The starting design was a 118-residue nanobody against TsaB, a subunit of the tRNA threonylcarbamoyltransferase complex, from Mycoplasmatota.

Target sequence: MRKLCLFIDTCLDKINLAIFDNEKEELYNYTSIEINKNLVDIVVERIDDFLKQSKVKKKAIKKLYITVGPGSFSGVRVGTNIAKTWKTVDPSVEVYTISTLKIQVPYGDGISCLDAKSNKQFVSIYRGNVGNIKIVDHEEYENMCKKNTDLSLFKNFANVDIFENLINNISNFELTEIEDIKPIYLKDPL

Starting nanobody: QVQLVESGGGLVQAGGSLRLSCVVSGSISDIAAMGWYRQAPGKQRELVAAIFRRDRTYYVDSVKGRFTISKDNAKKTVYLQMNSLKPEDTADYFCNLEEKGPPYNSVWGQGTQVTVSS

Predicted structure:
Amino acid sequence: MRKLCLFIDTCLDKINLAIFDNEKEELYNYTSIEINKNLVDIVVERIDDFLKQSKVKKKAIKKLYITVGPGSFSGVRVGTNIAKTWKTVDPSVEVYTISTLKIQVPYGDGISCLDAKSNKQFVSIYRGNVGNIKIVDHEEYENMCKKNTDLSLFKNFANVDIFENLINNISNFELTEIEDIKPIYLKDPL
Amino acid sequence: QVQLVESGGGLVQAGGSLRLSCVVSGSISDIAAMGWYRQAPGKQRELVAAIFRRDRTYYVDSVKGRFTISKDNAKKTVYLQMNSLKPEDTADYFCNLEEKGPPYNSVWGQGTQVTVSS
């Protein structure tokens, strides 16, 4: 029997879903769905439709891989709540989490950046698979880049494929207990 | 200790080809991936290509169809075949190795210069 995993990202500008085998590192099916109205109202139906189209029963999904942010305020809440609810209903489900900034990096070290509100950026510098997520203004972002010219820059998922990056980052997800499935919220310092 | 030694850089005319080699020496517990980066003076370093377990590959868009990453496990060597070279490919090229699992060690070579004349 194939070992099937479900990937859910609701933190970005689309609902990104994939079914994959984490041991073979094989992507079986995937989709990106536009968020053009209330995410909360559509997300469960879109997940159910995707599983049906993939001929996969919800009960067969024992491993969830999710992004936990940073990202849109509603998006980070929706994704984590889906995973918590799923695990509550079926305690045998394992939940694996990753930040949006980490999954943006396809390989190795890098500067990872996503636009935030108020002309700010979510940024993390990854060296040795270790990062620290900050919210910074444009000037601080430029200084971080100037101080780290030895690192590749990844911004707003430009020229990267989230599903290719999912597969390349399987080992970088963390198995997460239900009480620790939390969105990454970053407050603007002041 | 793990060491990476690059070779194969040099001067080449636009449209030409070069093959870079990266030899891995020392004791390695488990390799997650190996890659090639490049950096021109005053520019940000750019991931160019990577090869993962089970031989999956990644390429930056600017080199797709022109560059091919491959490995020879018996020789502990990773190659970057660079075809149809352009002046904008001029850079120092660095080999990188990422170990799997904790600790997630990253090892770098010293680099090899590629210069593409117009």

Residues are numbered sequentially along each chain, not by an antibody scheme. All structures and binding outcomes here were computed, and none has been checked by experiment.

The nanobody sat with both its framework and its CDR loops against the target. Binder residues A33, Y37, L47, A50, F52 and N96 surrounded target Y107, and G35 hydrogen-bonded to it through the backbone. On one side, framework residues Q39, Q44 and R45 bonded to the backbone of the target's N148–S152 loop. On another, R56 in CDR2 reached target E25, I167 and N168. In CDR3, E98 lay near target D109, and Y104 rested on target N129.

The F52H/R56K design ranked far lower than the start. In CDR2, F52 had packed on target Y107 and N168, while R56 formed a salt bridge with E25, lay against I167 and hydrogen-bonded to N168. The variant could not be placed reliably on the target. Lysine keeps the charge but lacks arginine's broad hydrogen-bonding head, and histidine is smaller and more polar than phenylalanine, so either change could have been responsible.

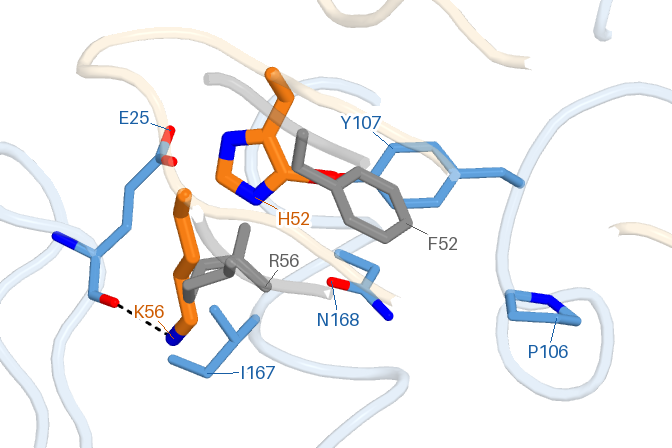
F52H/R56K near target E25, Y107, I167 and N168, with old side chains in gray, new ones in orange and target residues in blue. Here and below, any dashes link polar atoms that lie close in one sampled model; the text counts only contacts that most of the models share.

E98D, in CDR3, produced a large increase in predicted affinity and was carried forward. The glutamate had packed on target Y107 and G108, close to the like charge of D109. Aspartate kept the Y107 contact and still lay near D109, though it may have held its charge in a less costly position. Elsewhere, binder S106 gained a hydrogen bond to D109 and Q44 gained packing on target L153, while A33 lost its backbone bond to Y107.

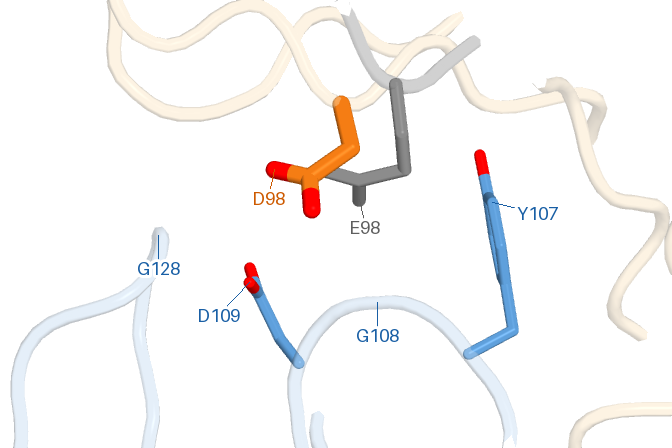
E98D beside target Y107, G108 and D109.

With F52L/R56F, the nanobody was much less likely to bind, by the model, than the best design so far. No dependable pose emerged. Leucine removed the aromatic ring that had met target Y107 and N168, and phenylalanine could supply neither the salt bridge to E25 nor the hydrogen bond to N168. Both losses were plausible causes.

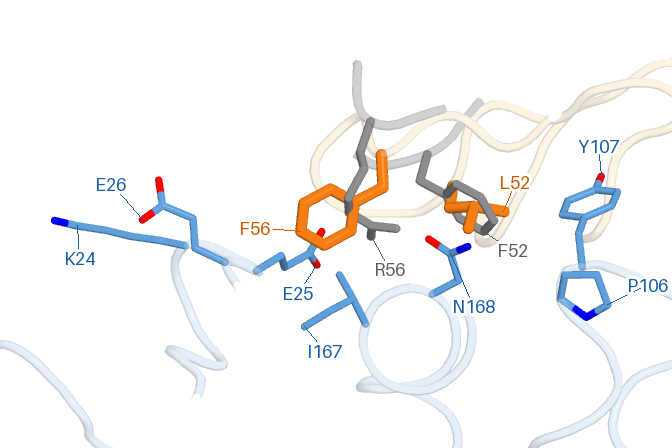
F52L/R56F laid onto the earlier design's pose, near target E25, Y107, I167 and N168.

The CDR3 pair L97P/N105F also ranked far lower. Binder L97 had only grazed target Y107, and N105 had no consistent contact, so lost contacts do not explain why the variant had no clear placement. Proline restricts the backbone and removes its amide hydrogen, which may have disturbed the neighboring N96 and D98, but its effect was not separated from that of phenylalanine.

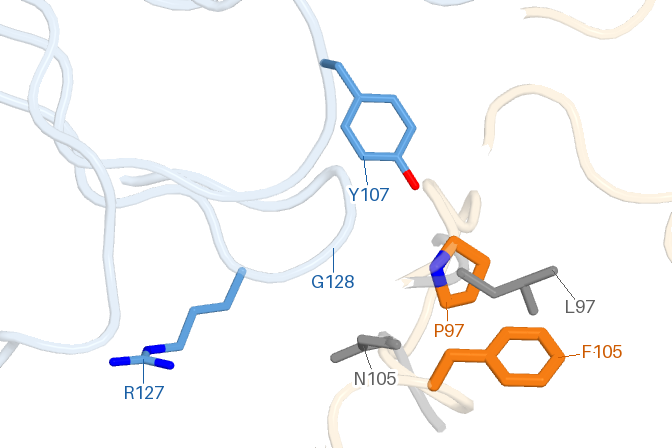
L97P/N105F laid onto the earlier design's pose, near target Y107, R127 and G128.

R56Y on its own sharply decreased predicted affinity. The arginine had packed along target E25, I167 and N168, pairing with the acid and hydrogen-bonding to the amide. With tyrosine there, the binding pose became uncertain. This single change suggested that bulk and a hydroxyl could not stand in for a long, positively charged side chain.

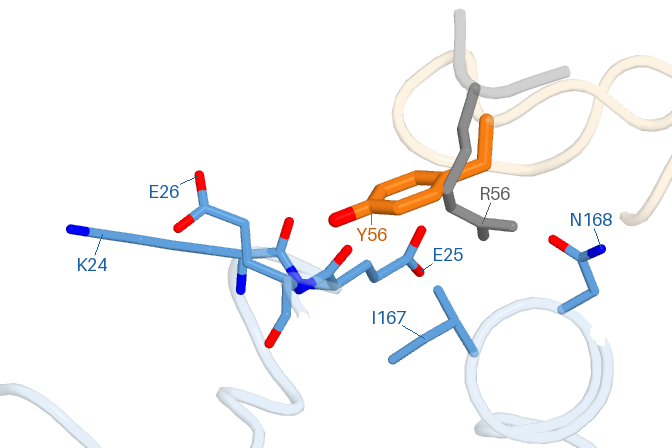
R56Y laid onto the earlier design's pose, near target E25, I167 and N168.

The R56M/S106H design ranked far below the best design so far and had no trustworthy pose. Methionine is long and flexible but uncharged, so it could not reproduce the salt bridge to target E25. Histidine replaced the small CDR3 serine that had bonded to target D109. The result fitted a need for arginine at binder position 56, although histidine may have contributed.

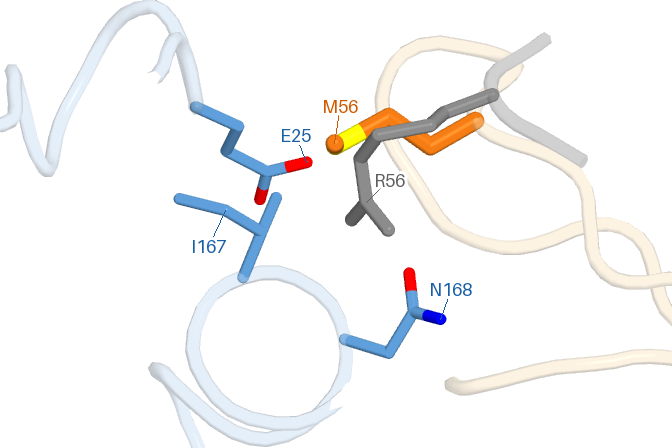
R56M laid onto the earlier design's pose, near target E25, I167 and N168.

A33F/L97Q made binding far less likely, by the model. A33 in CDR1 and L97 in CDR3 had each only brushed target Y107, yet the variant could not be positioned with confidence. A phenyl ring at position 33 may have crowded the space occupied by that tyrosine. Glutamine could also have unsettled CDR3 by replacing a hydrophobic residue.

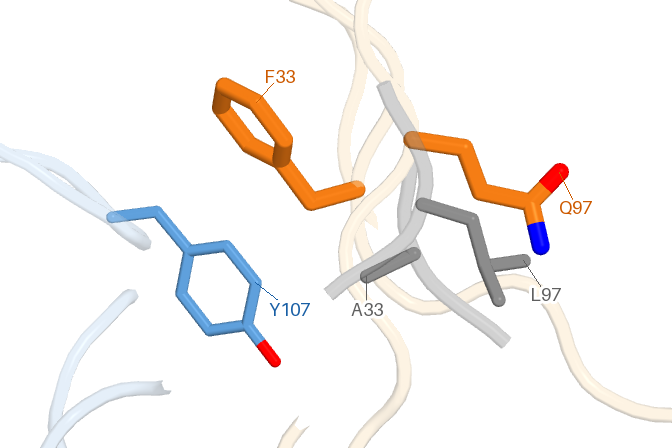
A33F/L97Q around target Y107.

A32V/A33G, both in CDR1, ranked higher and became the best design so far. Binder position 32 made no lasting target contact as either alanine or valine. At position 33, a glancing touch on target Y107 became a backbone hydrogen bond, although binder S106 lost its bond to D109. Removing the methyl group may have let the tyrosine approach the backbone, but a contribution from valine could not be excluded.

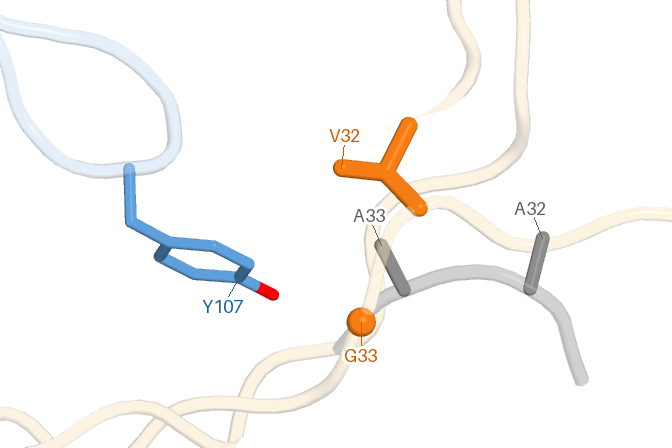
A32V/A33G near target Y107.

Predicted affinity increased with R54K/D98Q, and both changes were kept. In CDR2, lysine preserved the arginine's hydrogen bond to the backbone of target E23 and its packing on E25. In CDR3, aspartate had packed on and backbone-bonded to target Y107, whereas glutamine packed on Y107 and G108 and hydrogen-bonded to D109. Binder Y37 and S106 also gained bonds to D109, while D61 lost contact with target N159. A neutral hydrogen-bond donor plausibly suited this acidic spot better than either acid, though D98Q was not tested alone.

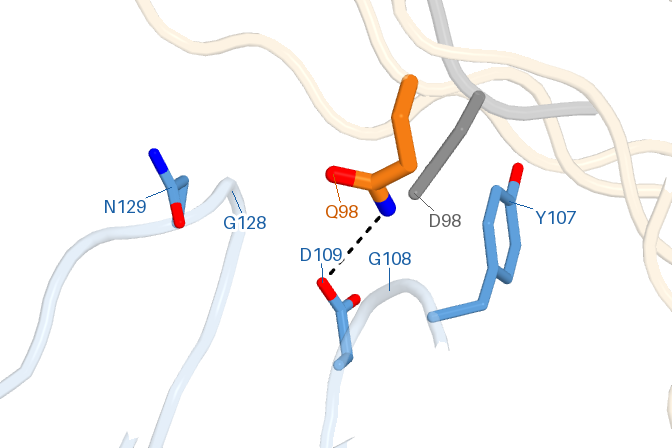
D98Q beside target Y107, G108 and D109.

G35Q left the nanobody much less likely to bind, by the model. This CDR1 glycine had hydrogen-bonded to target Y107 through its backbone, and the variant had no well-defined pose. Glutamine has the same backbone bonding groups, so the likely difficulty was its side chain intruding on space that the tyrosine or the surrounding binder residues needed.

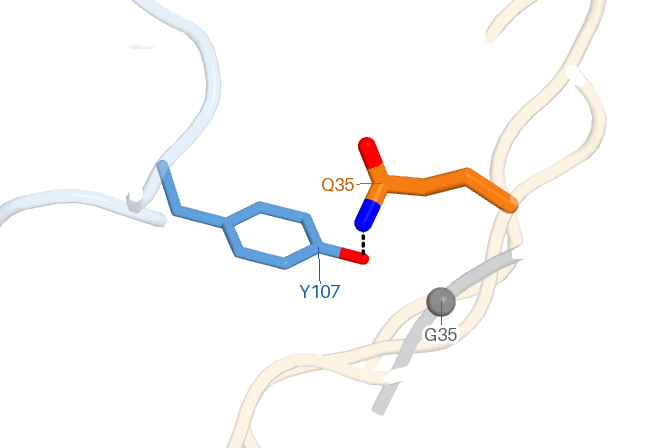
G35Q next to target Y107.

The T57D design ranked lower than the best design so far. The CDR2 threonine had made marginal contact with target E164, and aspartate made no persistent contact. The neighboring binder R56 shifted its bonds, losing the backbone of target E25 and gaining the backbone of I167 as well as N168. Repulsion between the new acid and E164 was possible, but the contacts did not establish a cause.

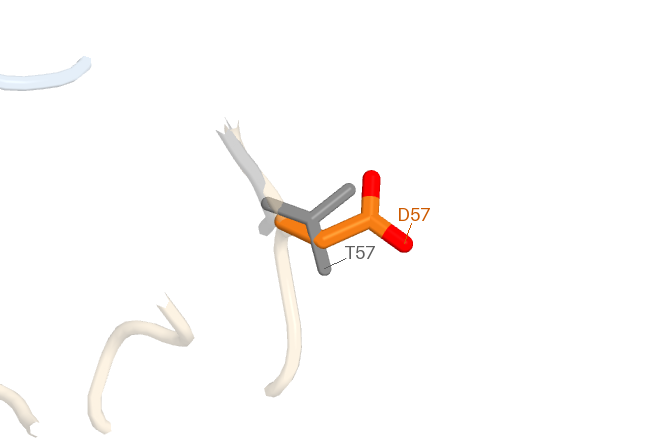
T57D, with no target residue close enough to be drawn.

S106K decreased predicted affinity. The serine's hydrogen bond to target D109 became a salt bridge with added packing, and binder D61 regained target N159. However, binder Y37 lost its bond to the D109 backbone, Q98 lost its packing on G108, and R56 lost its packing on E25. The longer side chain seemed to secure one charge pair at the expense of the surrounding fit.

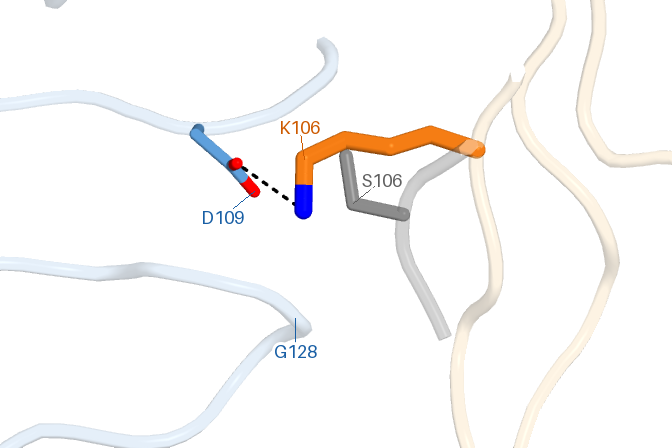
S106K near target D109 and G128.

With I31V/Y104W, binding became more likely, by the model, and the pair was carried forward. Binder position 31, in CDR1, had no regular target contact before or after. In CDR3, tyrosine had packed on target G128, N129 and V130, while tryptophan covered only G128 and N129. Binder Y37 gained a hydrogen bond to the backbone of Y107. The broader ring may have lain better on this loop, but the contacts did not show which change helped.

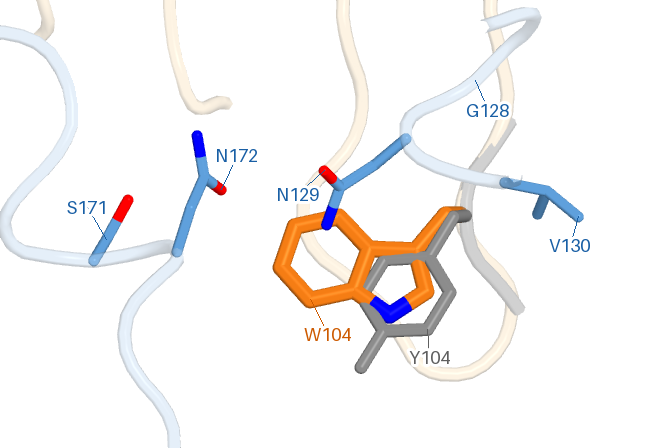
Y104W near target G128, N129 and V130.

V32A/N105I left predicted affinity about the same and was not kept. Binder V32 had only skimmed target S171, as N105 had G128, and neither replacement held a contact. Both positions appeared peripheral. Since alanine returned at position 32 without evident cost, the result hinted that glycine had mattered more in A32V/A33G, though N105I could have masked a loss.

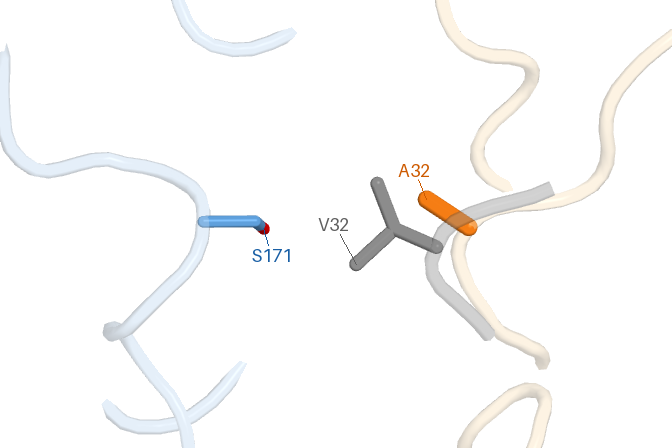
V32A near target S171.

The G33S/S106R design ranked far lower than the best design so far. Serine at position 33 packed on target Y107 but lacked the glycine's backbone hydrogen bond. Arginine at 106 replaced the serine's hydrogen bond with a salt bridge to target D109 and packing on G108 and D109. Meanwhile, binder Q44 and K54 lost bonds to the backbones of target C145 and E23, and Q98 lost its packing on Y107. Added bulk at either site may have displaced the nanobody, and, as with lysine, the new salt bridge did not compensate.

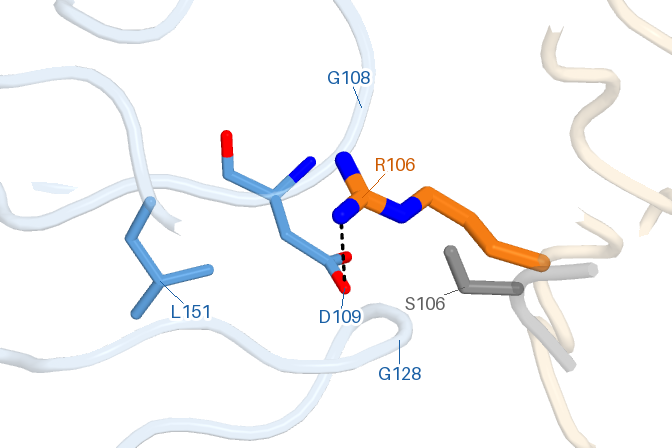
S106R near target G108, D109, G128 and L151.

A50L/R56S caused a large decrease in predicted affinity, and no reliable pose was found. In CDR2, the small A50 had packed directly on target Y107, where leucine may have been too bulky. Serine at position 56 was too short and lacked the charge to replace arginine's contacts with E25, I167 and N168. Either change might have been enough to disrupt the interface.

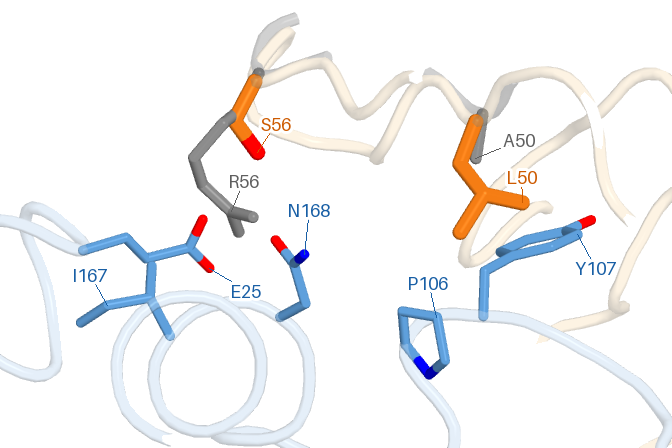
A50L/R56S laid onto the earlier design's pose, near target E25, Y107, I167 and N168.

The best design overall carried I31V/A32V/A33G/R54K/E98Q/Y104W. It ranked far higher than the start, and its interface was predicted with confidence.

Final nanobody: QVQLVESGGGLVQAGGSLRLSCVVSGSISDVVGMGWYRQAPGKQRELVAAIFRKDRTYYVDSVKGRFTISKDNAKKTVYLQMNSLKPEDTADYFCNLQEKGPPWNSVWGQGTQVTVSS

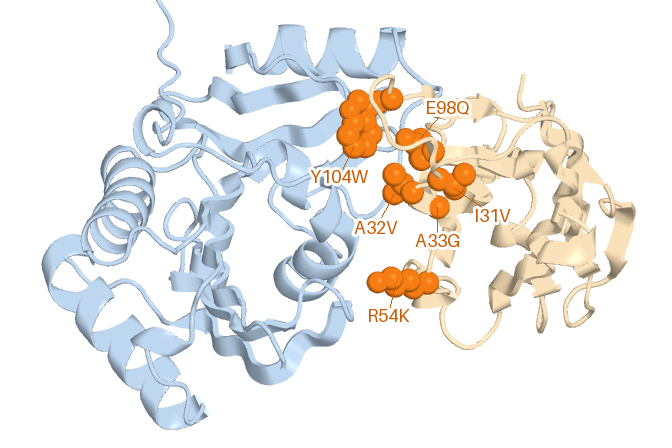
The whole final complex, with the target in pale blue, the binder in pale orange and side chains that differ from the start as orange spheres.

The predictions favored a binder that enclosed target Y107 without crowding it. That meant glycines at binder positions 33 and 35 for backbone bonds, a small A50, aromatic packing from Y37 and F52, and support from L47 and N96. Every design that enlarged position 33, 35 or 50 ranked far lower, although only G35Q was tested alone. Binder position 56 appeared to need arginine to span target E25, I167 and N168, as every design replacing it lost a reliable pose. Lysine was tolerated at position 54.

Around target D109, the predictions favored neutral hydrogen-bond donors, namely binder Q98, S106, Y37 and W108, with the aromatic W104 on the nearby G128–N129 loop. Framework Q39, Q44 and R45 held the backbone of the target's N148–S152 loop in both the starting and final designs, but were never varied. The predictions argued for avoiding extra bulk around target Y107, any substitute for binder R56, aspartate at position 57, and long basic side chains at position 106, even when they formed a salt bridge.